# Side-chain swaps in an antibody Fv against a DUF3795 domain-containing protein

The starting design was an antibody Fv whose heavy chain (HC) and light chain (LC) both sat against a largely helical surface of the target, a DUF3795 domain-containing protein. All structures and binding outcomes described here were predicted by computation, and none came from an experiment.

Target sequence: MEENISFCGINCFSCPAYIAKSTNNNDLRIKTAKKWSSIGFEITPEQVNCDGCKNTDGILLLHCNDCKVRNCAMPKDIMTCAQCPDYSCEKLENLWKEIQTTEGKTNLDKIKQSFN

Starting design: VH: EVQLVESGGGLVQPGGSLRLSCAASGFTFSNSYMNWVRQAPGKGLEWVGEIKNKARGYTTHYAESVKGRFTISRDDSKNSLYLQMNSLKTEDTAVYYCARFPYYDPDSYSEDNYIDPWGQGTTVTVSS VL: DIVMTQTPLSLSVTPGQPASISCKSSQSLLHFAVFDALNWVLQKPGQSPQRLIYEASNLDSGVPDRFSGSGSGTDFTLKISRVEAEDVGVYYCMQTLNLPTFGQGTKLEIK

Structure prediction before any mutation:
Amino acid sequence: MEENISFCGINCFSCPAYIAKSTNNNDLRIKTAKKWSSIGFEITPEQVNCDGCKNTDGILLLHCNDCKVRNCAMPKDIMTCAQCPDYSCEKLENLWKEIQTTEGKTNLDKIKQSFN
Amino acid sequence: EVQLVESGGGLVQPGGSLRLSCAASGFTFSNSYMNWVRQAPGKGLEWVGEIKNKARGYTTHYAESVKGRFTISRDDSKNSLYLQMNSLKTEDTAVYYCARFPYYDPDSYSEDNYIDPWGQGTTVTVSS
Amino acid sequence: DIVMTQTPLSLSVTPGQPASISCKSSQSLLHFAVFDALNWVLQKPGQSPQRLIYEASNLDSGVPDRFSGSGSGTDFTLKISRVEAEDVGVYYCMQTLNLPTFGQGTKLEIK
Repeated sequence: MEENISFCGINCFSCPAYIAKSTNNNDLRIKTAKKWSSIGFEITPEQVNCDGCKNTDGILLLHCNDCKVRNCAMPKDIMTCAQCPDYSCEKLENLWKEIQTTEGKTNLDKIKQSFN
Repeated sequence: EVQLVESGGGLVQPGGSLRLSCAASGFTFSNSYMNWVRQAPGKGLEWVGEIKNKARGYTTHYAESVKGRFTISRDDSKNSLYLQMNSLKTEDTAVYYCARFPYYDPDSYSEDNYIDPWGQGTTVTVSS
Repeated sequence: DIVMTQTPLSLSVTPGQPASISCKSSQSLLHFAVFDALNWVLQKPGQSPQRLIYEASNLDSGVPDRFSGSGSGTDFTLKISRVEAEDVGVYYCMQTLNLPTFGQGTKLEIK
């Protein structure tokens, strides 16, 4: 698969935690931990690992178990929040703001447009 | 040591076809996503398209201005990138560069992100 | 598509004086709070493009330290502390957060 689009629209293949784990890149772990801790997301380099939030058998970032978007989407048996009738909801918008990226919205808008 | 060399440019009539080649050396070509960029005379740089690596299924993306007419391909065994240009128009007249850009994914994020290879360019002139 | 807007489009500088080029993007280039996917590229007269700066502020190997990049999110700046004759050419900002796009270019000349 060329992309790994999460429920919230993030391409997990482009996430620093996914990249650091899959490539075992400790310099990236250190850089990511420093940057995320500086904006209030306290994390150590050893914790910068993720197999993607849709993976139920892998390693997840600590916050994925408490992610409101993930916890909402998983029981609905949908591929992404673009398939949700309430798209784009407050949970999504709060998550995108918290992680400081526009990628999630862009990807889900494209997926929603492809339906019609 | 790090090098990209384009070839195959020339003069062609509107409606014609050309195939450009780009030979790579000095970096891990097979892991890299590769790009074509063009520059019309007196104009700025315009992205033409990309091709991803084997792990991403060699997926391609194109600028709207060339979609359906241009096809990017690669041969990892020859460290070579190709651009097949069909149904050429006068506005396709440009110098064509191959390049590697930084990408943030598990197969491309490496020390190769610190390398910026651009080729020397090959000129395509579409004129009657 | 992410639109990149450069100012000024043309710049004439006395040798030894500073120069500054602004680049604005239509959306944030900050990726996961870790990367600004913004690059600065120089095309000298008669040459192919070459990257000067990646991730907004990191100088490529061999680039003189009189060049610097700053900014984050949507607003970026390239500065040259003391312009030299070899610095003439066209400077482009380029984003690689999504399908790559370029600014219009800023032509730097010596007066």

Numbering is sequential along each chain, and residues without an HC or LC prefix belong to the target.

CDR-L1 supplied much of the interface. LC H31 hydrogen-bonded to the S14 backbone, LC F32 lay against I10, S14, C15 and P16, and LC V34 nestled among P16, K31, T32 and W36. K31 also met LC F35 and formed a salt bridge with LC E55 of CDR-L2. In CDR-H3, HC P106 rested on F13 and Y18, and HC Y109 on I19 and L28. HC R56 and HC T59 of CDR-H2 reached E2.

Each design was compared with the reference, meaning the best design so far, initially the starting Fv.

## LC F32→Q

With LC F32→Q, the design was predicted to bind far worse. The phenylalanine had covered I10 and S14 to P16 while its backbone hydrogen-bonded to W36. The variant could not be placed reliably, but a polar amide probably replaced the ring poorly on this mostly nonpolar patch.

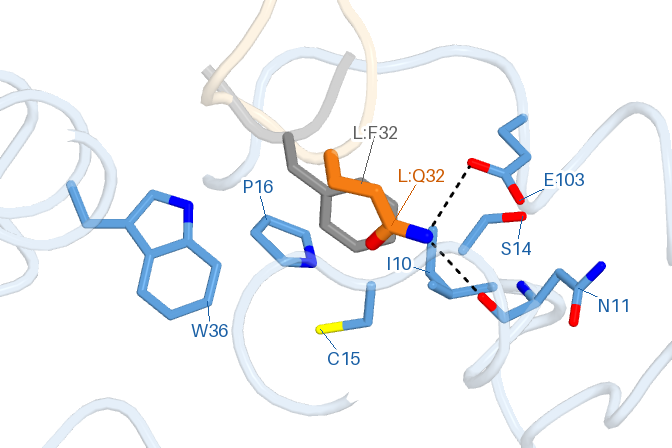
LC F32→Q near I10, C15, P16 and W36, with the old side chain gray, the new one orange and target residues blue. Only one of the repeated predictions is pictured each time, with dashes for its possible hydrogen bonds; the text goes by what most predictions agree on, which may be fewer bonds.

## HC Y109→F / LC H31→G

Predicted binding was greatly reduced by HC Y109→F / LC H31→G. The first swap took the hydroxyl from the ring on I19 and L28, and the second removed the side chain bonded to the S14 backbone. No dependable pose emerged. Losing that bond and loosening the loop was a plausible cause, although neither swap was tested alone.

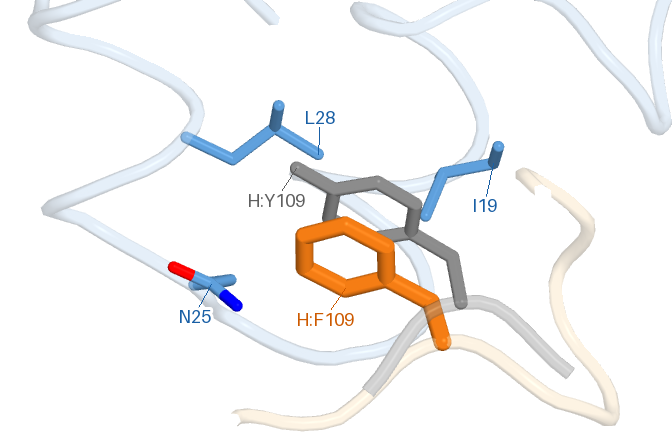
HC Y109→F beside I19, N25 and L28.

## LC F32→I

LC F32→I gave a poorer predicted binder, though the drop was smaller than with glutamine. Its placement was uncertain. Isoleucine kept the hydrophobic character, but its branched shape presumably could not match a flat ring across I10, C15 and P16.

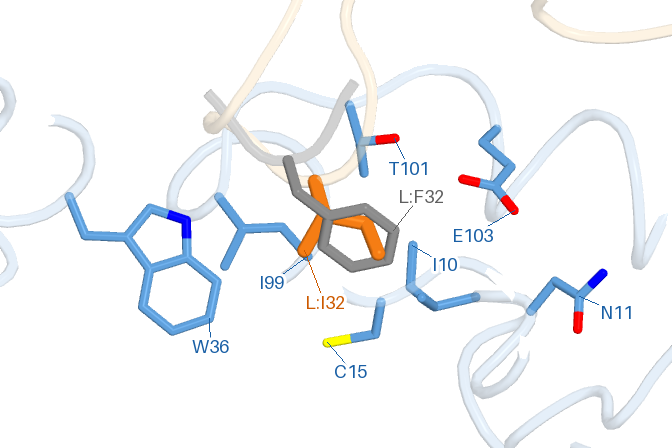
LC F32→I with I10, N11, C15 and W36.

## LC E55→A

Predicted affinity fell with LC E55→A. Alanine could not preserve the salt bridge to K31, and no convincing complex was obtained. The result suggested that this lysine needed an acidic partner.

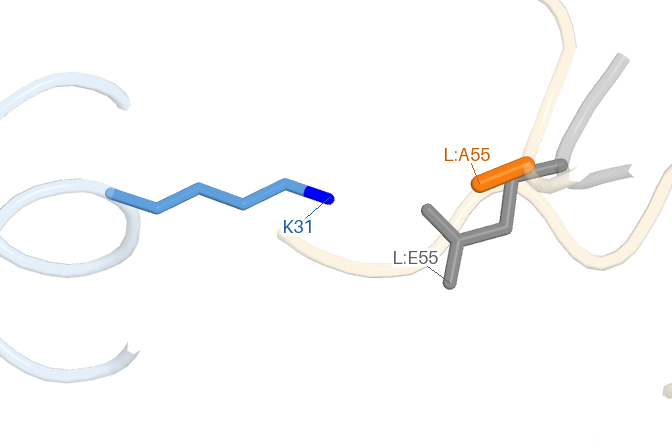
LC E55→A opposite K31.

## HC Y109→E

HC Y109→E left predicted binding essentially unchanged and was not kept. Glutamate gave up the tyrosine's packing on I19 and L28 and found no lasting partner. Elsewhere, HC Y104 settled on I19 and the HC P106 backbone hydrogen-bonded to S22, which may have compensated.

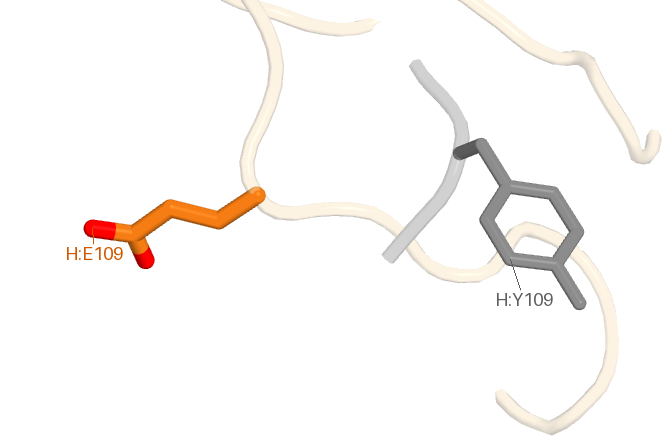
HC Y109→E, with the old binder laid onto the new pose and no target residue near enough to draw.

## HC T59→S

The HC T59→S design was expected to bind about as well as the reference, which stayed in place. Threonine had hydrogen-bonded to E2, whereas serine only grazed it. That bond near the target's N-terminus apparently mattered little.

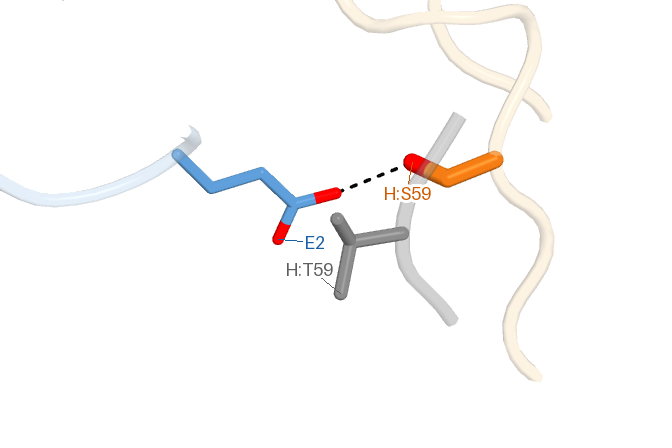
HC T59→S next to E2.

## HC E111→P / LC A33→S

Predicted binding was improved by HC E111→P / LC A33→S, and this design became the reference. Neither residue at HC 111 held a steady contact. LC S33 skimmed K35, W36, I39 and I99 as alanine had, and now Q100 too, while LC F35 lost its packing on K31. These contacts did not explain the gain. Proline may have stiffened CDR-H3, but neither swap could be credited separately.

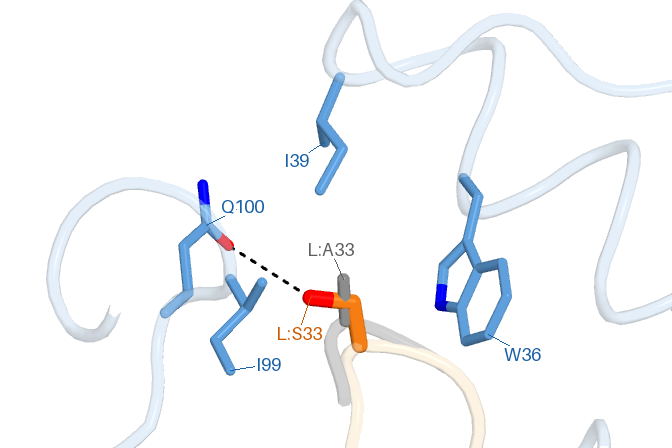
LC A33→S near W36, I39, I99 and Q100.

## LC S33→T

The design carrying LC S33→T was expected to be a weaker binder than the new reference. Where serine had made only glancing contact, threonine hydrogen-bonded to W36 and pressed against I39 and Q100, and the LC V34 backbone gained a bond to K31. The added contacts did not account for the decline, which perhaps reflected strain from a branched side chain in the loop.

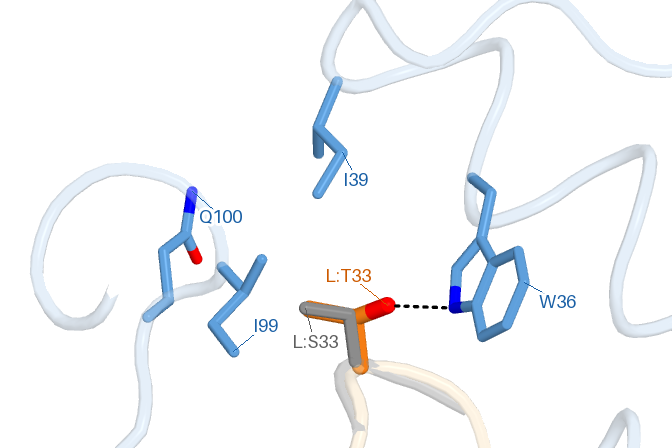
LC S33→T among W36, I39, I99 and Q100.

## HC P106→V

Predicted affinity rose with HC P106→V, which was carried forward. Valine retained the packing on F13 and Y18, extended it to I19, and formed a backbone-to-backbone hydrogen bond with F13. Proline lacks an amide hydrogen, so gaining this donor while staying hydrophobic was a likely explanation.

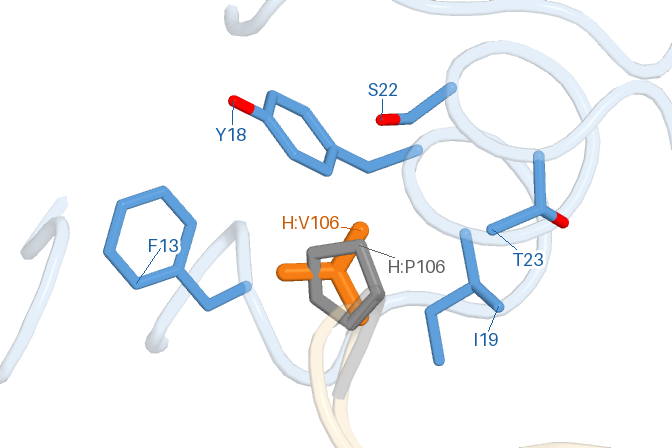
HC P106→V against F13, Y18 and I19.

## HC D105→P / LC S33→G

HC D105→P / LC S33→G produced a much poorer predicted binder. The aspartate had brushed F13, S14 and I19. Proline sat more firmly on I19, but neighbouring HC V106 lost its backbone bond and its packing on F13 and Y18. LC G33 remained as marginal a contact as serine. Proline may have distorted CDR-H3, though glycine's flexibility could also have contributed.

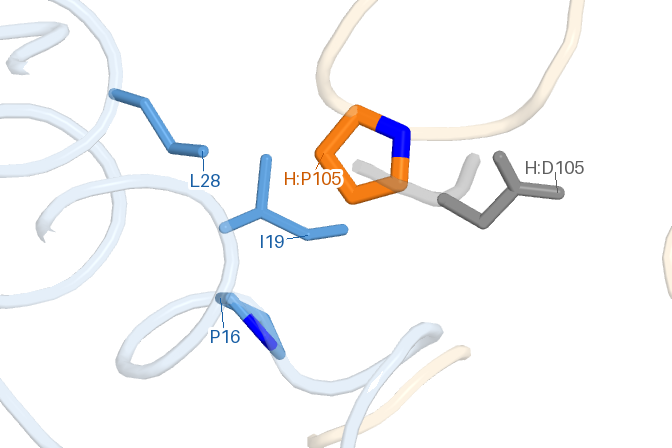
HC D105→P near P16, I19 and L28, with the old binder laid onto the new pose.

## LC F35→I

The LC F35→I design was predicted to bind better and became the reference. The phenylalanine had by then been resting on P16 and L28, whereas isoleucine only just reached L28 and K31. HC R56 also lost a hydrogen bond to the E2 backbone, and HC V106 its packing on I19. The contacts therefore left the improvement unexplained.

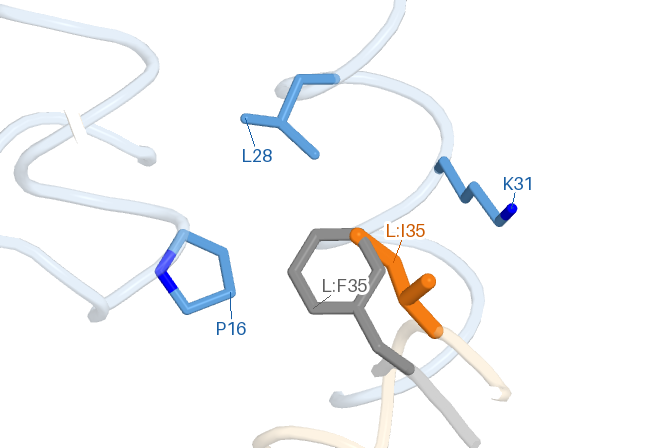
LC F35→I beside P16, L28 and K31.

## LC I35→R

With LC I35→R, predicted affinity fell sharply. Arginine lay against K31, which isoleucine had scarcely met, and the hydrogen bonds from HC R56 to the M1 backbone and LC H31 to the S14 backbone disappeared. A positive charge beside the lysine may have unsettled the wider interface.

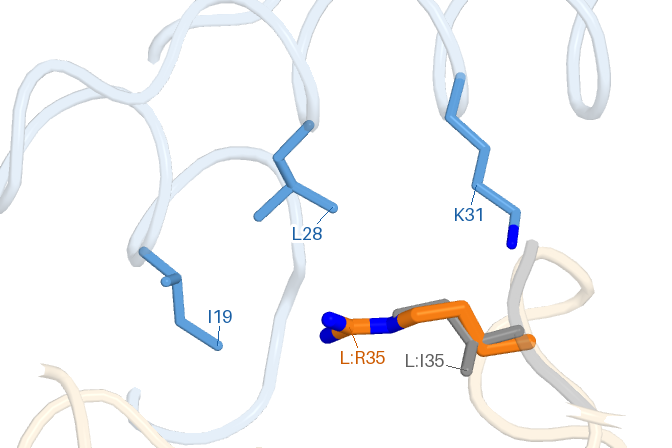
LC I35→R with I19, L28 and K31.

## HC P111→E / LC S33→A

Restoring two starting residues through HC P111→E / LC S33→A reduced predicted binding. Glutamate lost proline's faint contact with N25, while alanine skimmed K35, W36 and I39 just as serine had. HC V106 regained I19, but HC R56 lost its bond to M1. The proline and serine pair again seemed to act indirectly, and their separate roles remained unresolved.

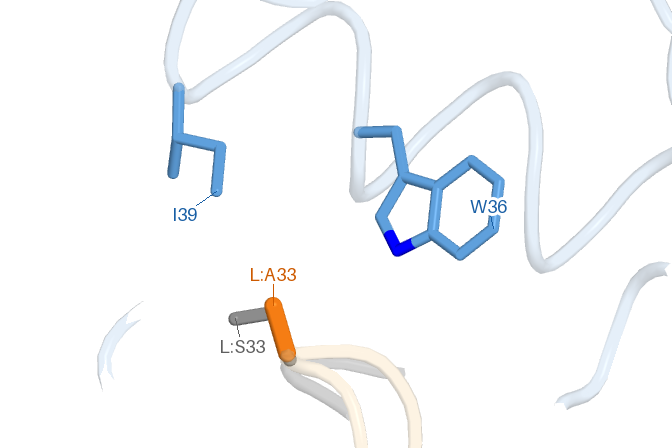
LC S33→A near W36 and I39.

## LC V34→Y

LC V34→Y was expected to make a far weaker binder. Valine had fitted among P16, K31, T32, K35 and W36, and the tyrosine variant had no trustworthy pose. The site was probably too tight for an aromatic ring.

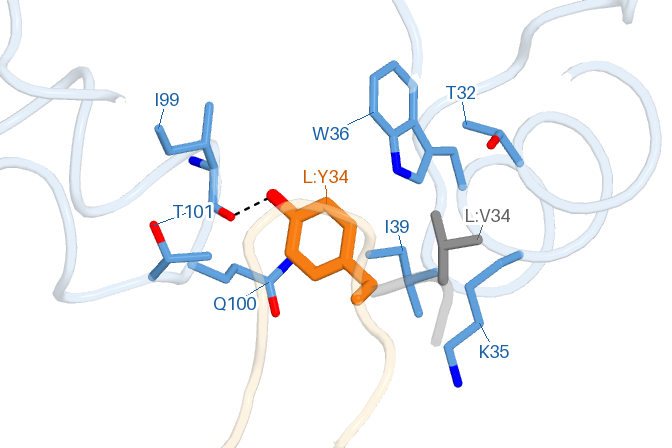
LC V34→Y with T32, K35, W36 and I39.

## HC V106→F / LC V34→W

The HC V106→F / LC V34→W design was predicted to bind much worse. Large rings replaced both the valine on F13 and Y18 and the valine between P16 and W36, and the complex could not be modelled with confidence. Crowding at LC 34 would agree with the tyrosine result, but the effect of HC F106 was not isolated.

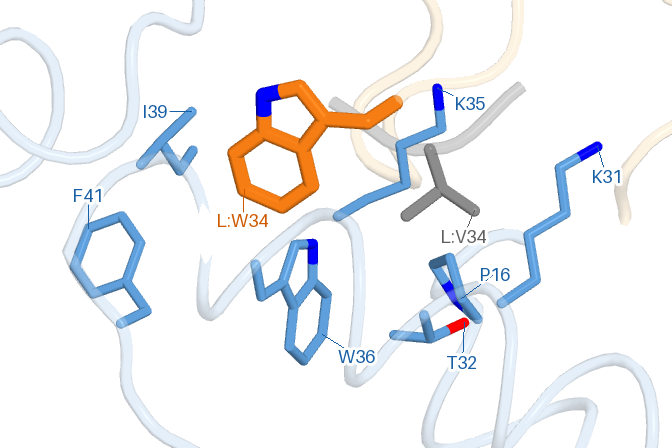
LC V34→W near P16, K31, T32, K35 and W36, with the variant laid onto the earlier design's pose.

## The final design and what the predictions favored

The best design carried HC P106→V / HC E111→P / LC A33→S / LC F35→I. It was predicted to bind far better than the starting Fv, with a confidently modelled interface.

Final design: VH: EVQLVESGGGLVQPGGSLRLSCAASGFTFSNSYMNWVRQAPGKGLEWVGEIKNKARGYTTHYAESVKGRFTISRDDSKNSLYLQMNSLKTEDTAVYYCARFPYYDVDSYSPDNYIDPWGQGTTVTVSS VL: DIVMTQTPLSLSVTPGQPASISCKSSQSLLHFSVIDALNWVLQKPGQSPQRLIYEASNLDSGVPDRFSGSGSGTDFTLKISRVEAEDVGVYYCMQTLNLPTFGQGTKLEIK

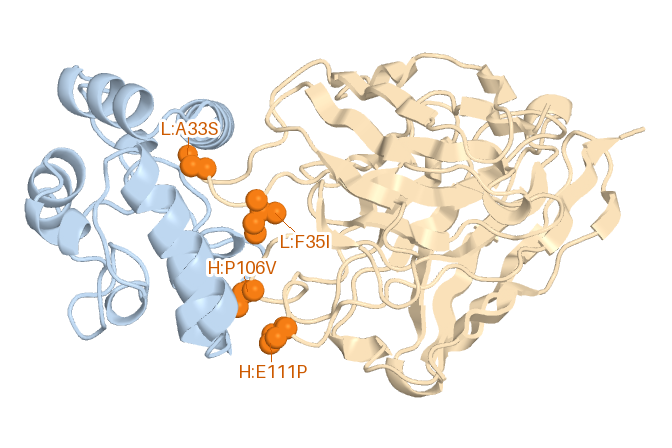
The final complex, with the target pale blue, the binder pale orange and side chains differing from the start as orange spheres.

The predictions favored an interface built around CDR-L1, with an aromatic ring at LC 32 over I10, C15 and P16, a compact hydrophobic residue at LC 34, and probably a hydrogen-bonding histidine at LC 31. K31 was best met by an acid at LC 55 and an uncharged, aliphatic residue at LC 35. HC 106 did best with a small hydrophobic residue able to bond to the F13 backbone, and HC P111 and LC S33 were favored as a pair. HC R56 contacted M1 and F13 but was never varied, while HC 59 tolerated serine and HC 109 glutamate.

The predictions argued against losing the LC 32 ring or the salt bridge, adding bulk at LC 34, and placing threonine at LC 33 or a positive charge beside K31. Proline at HC 105 combined with glycine at LC 33 was also disfavored. Additional contacts alone did not ensure better predicted binding.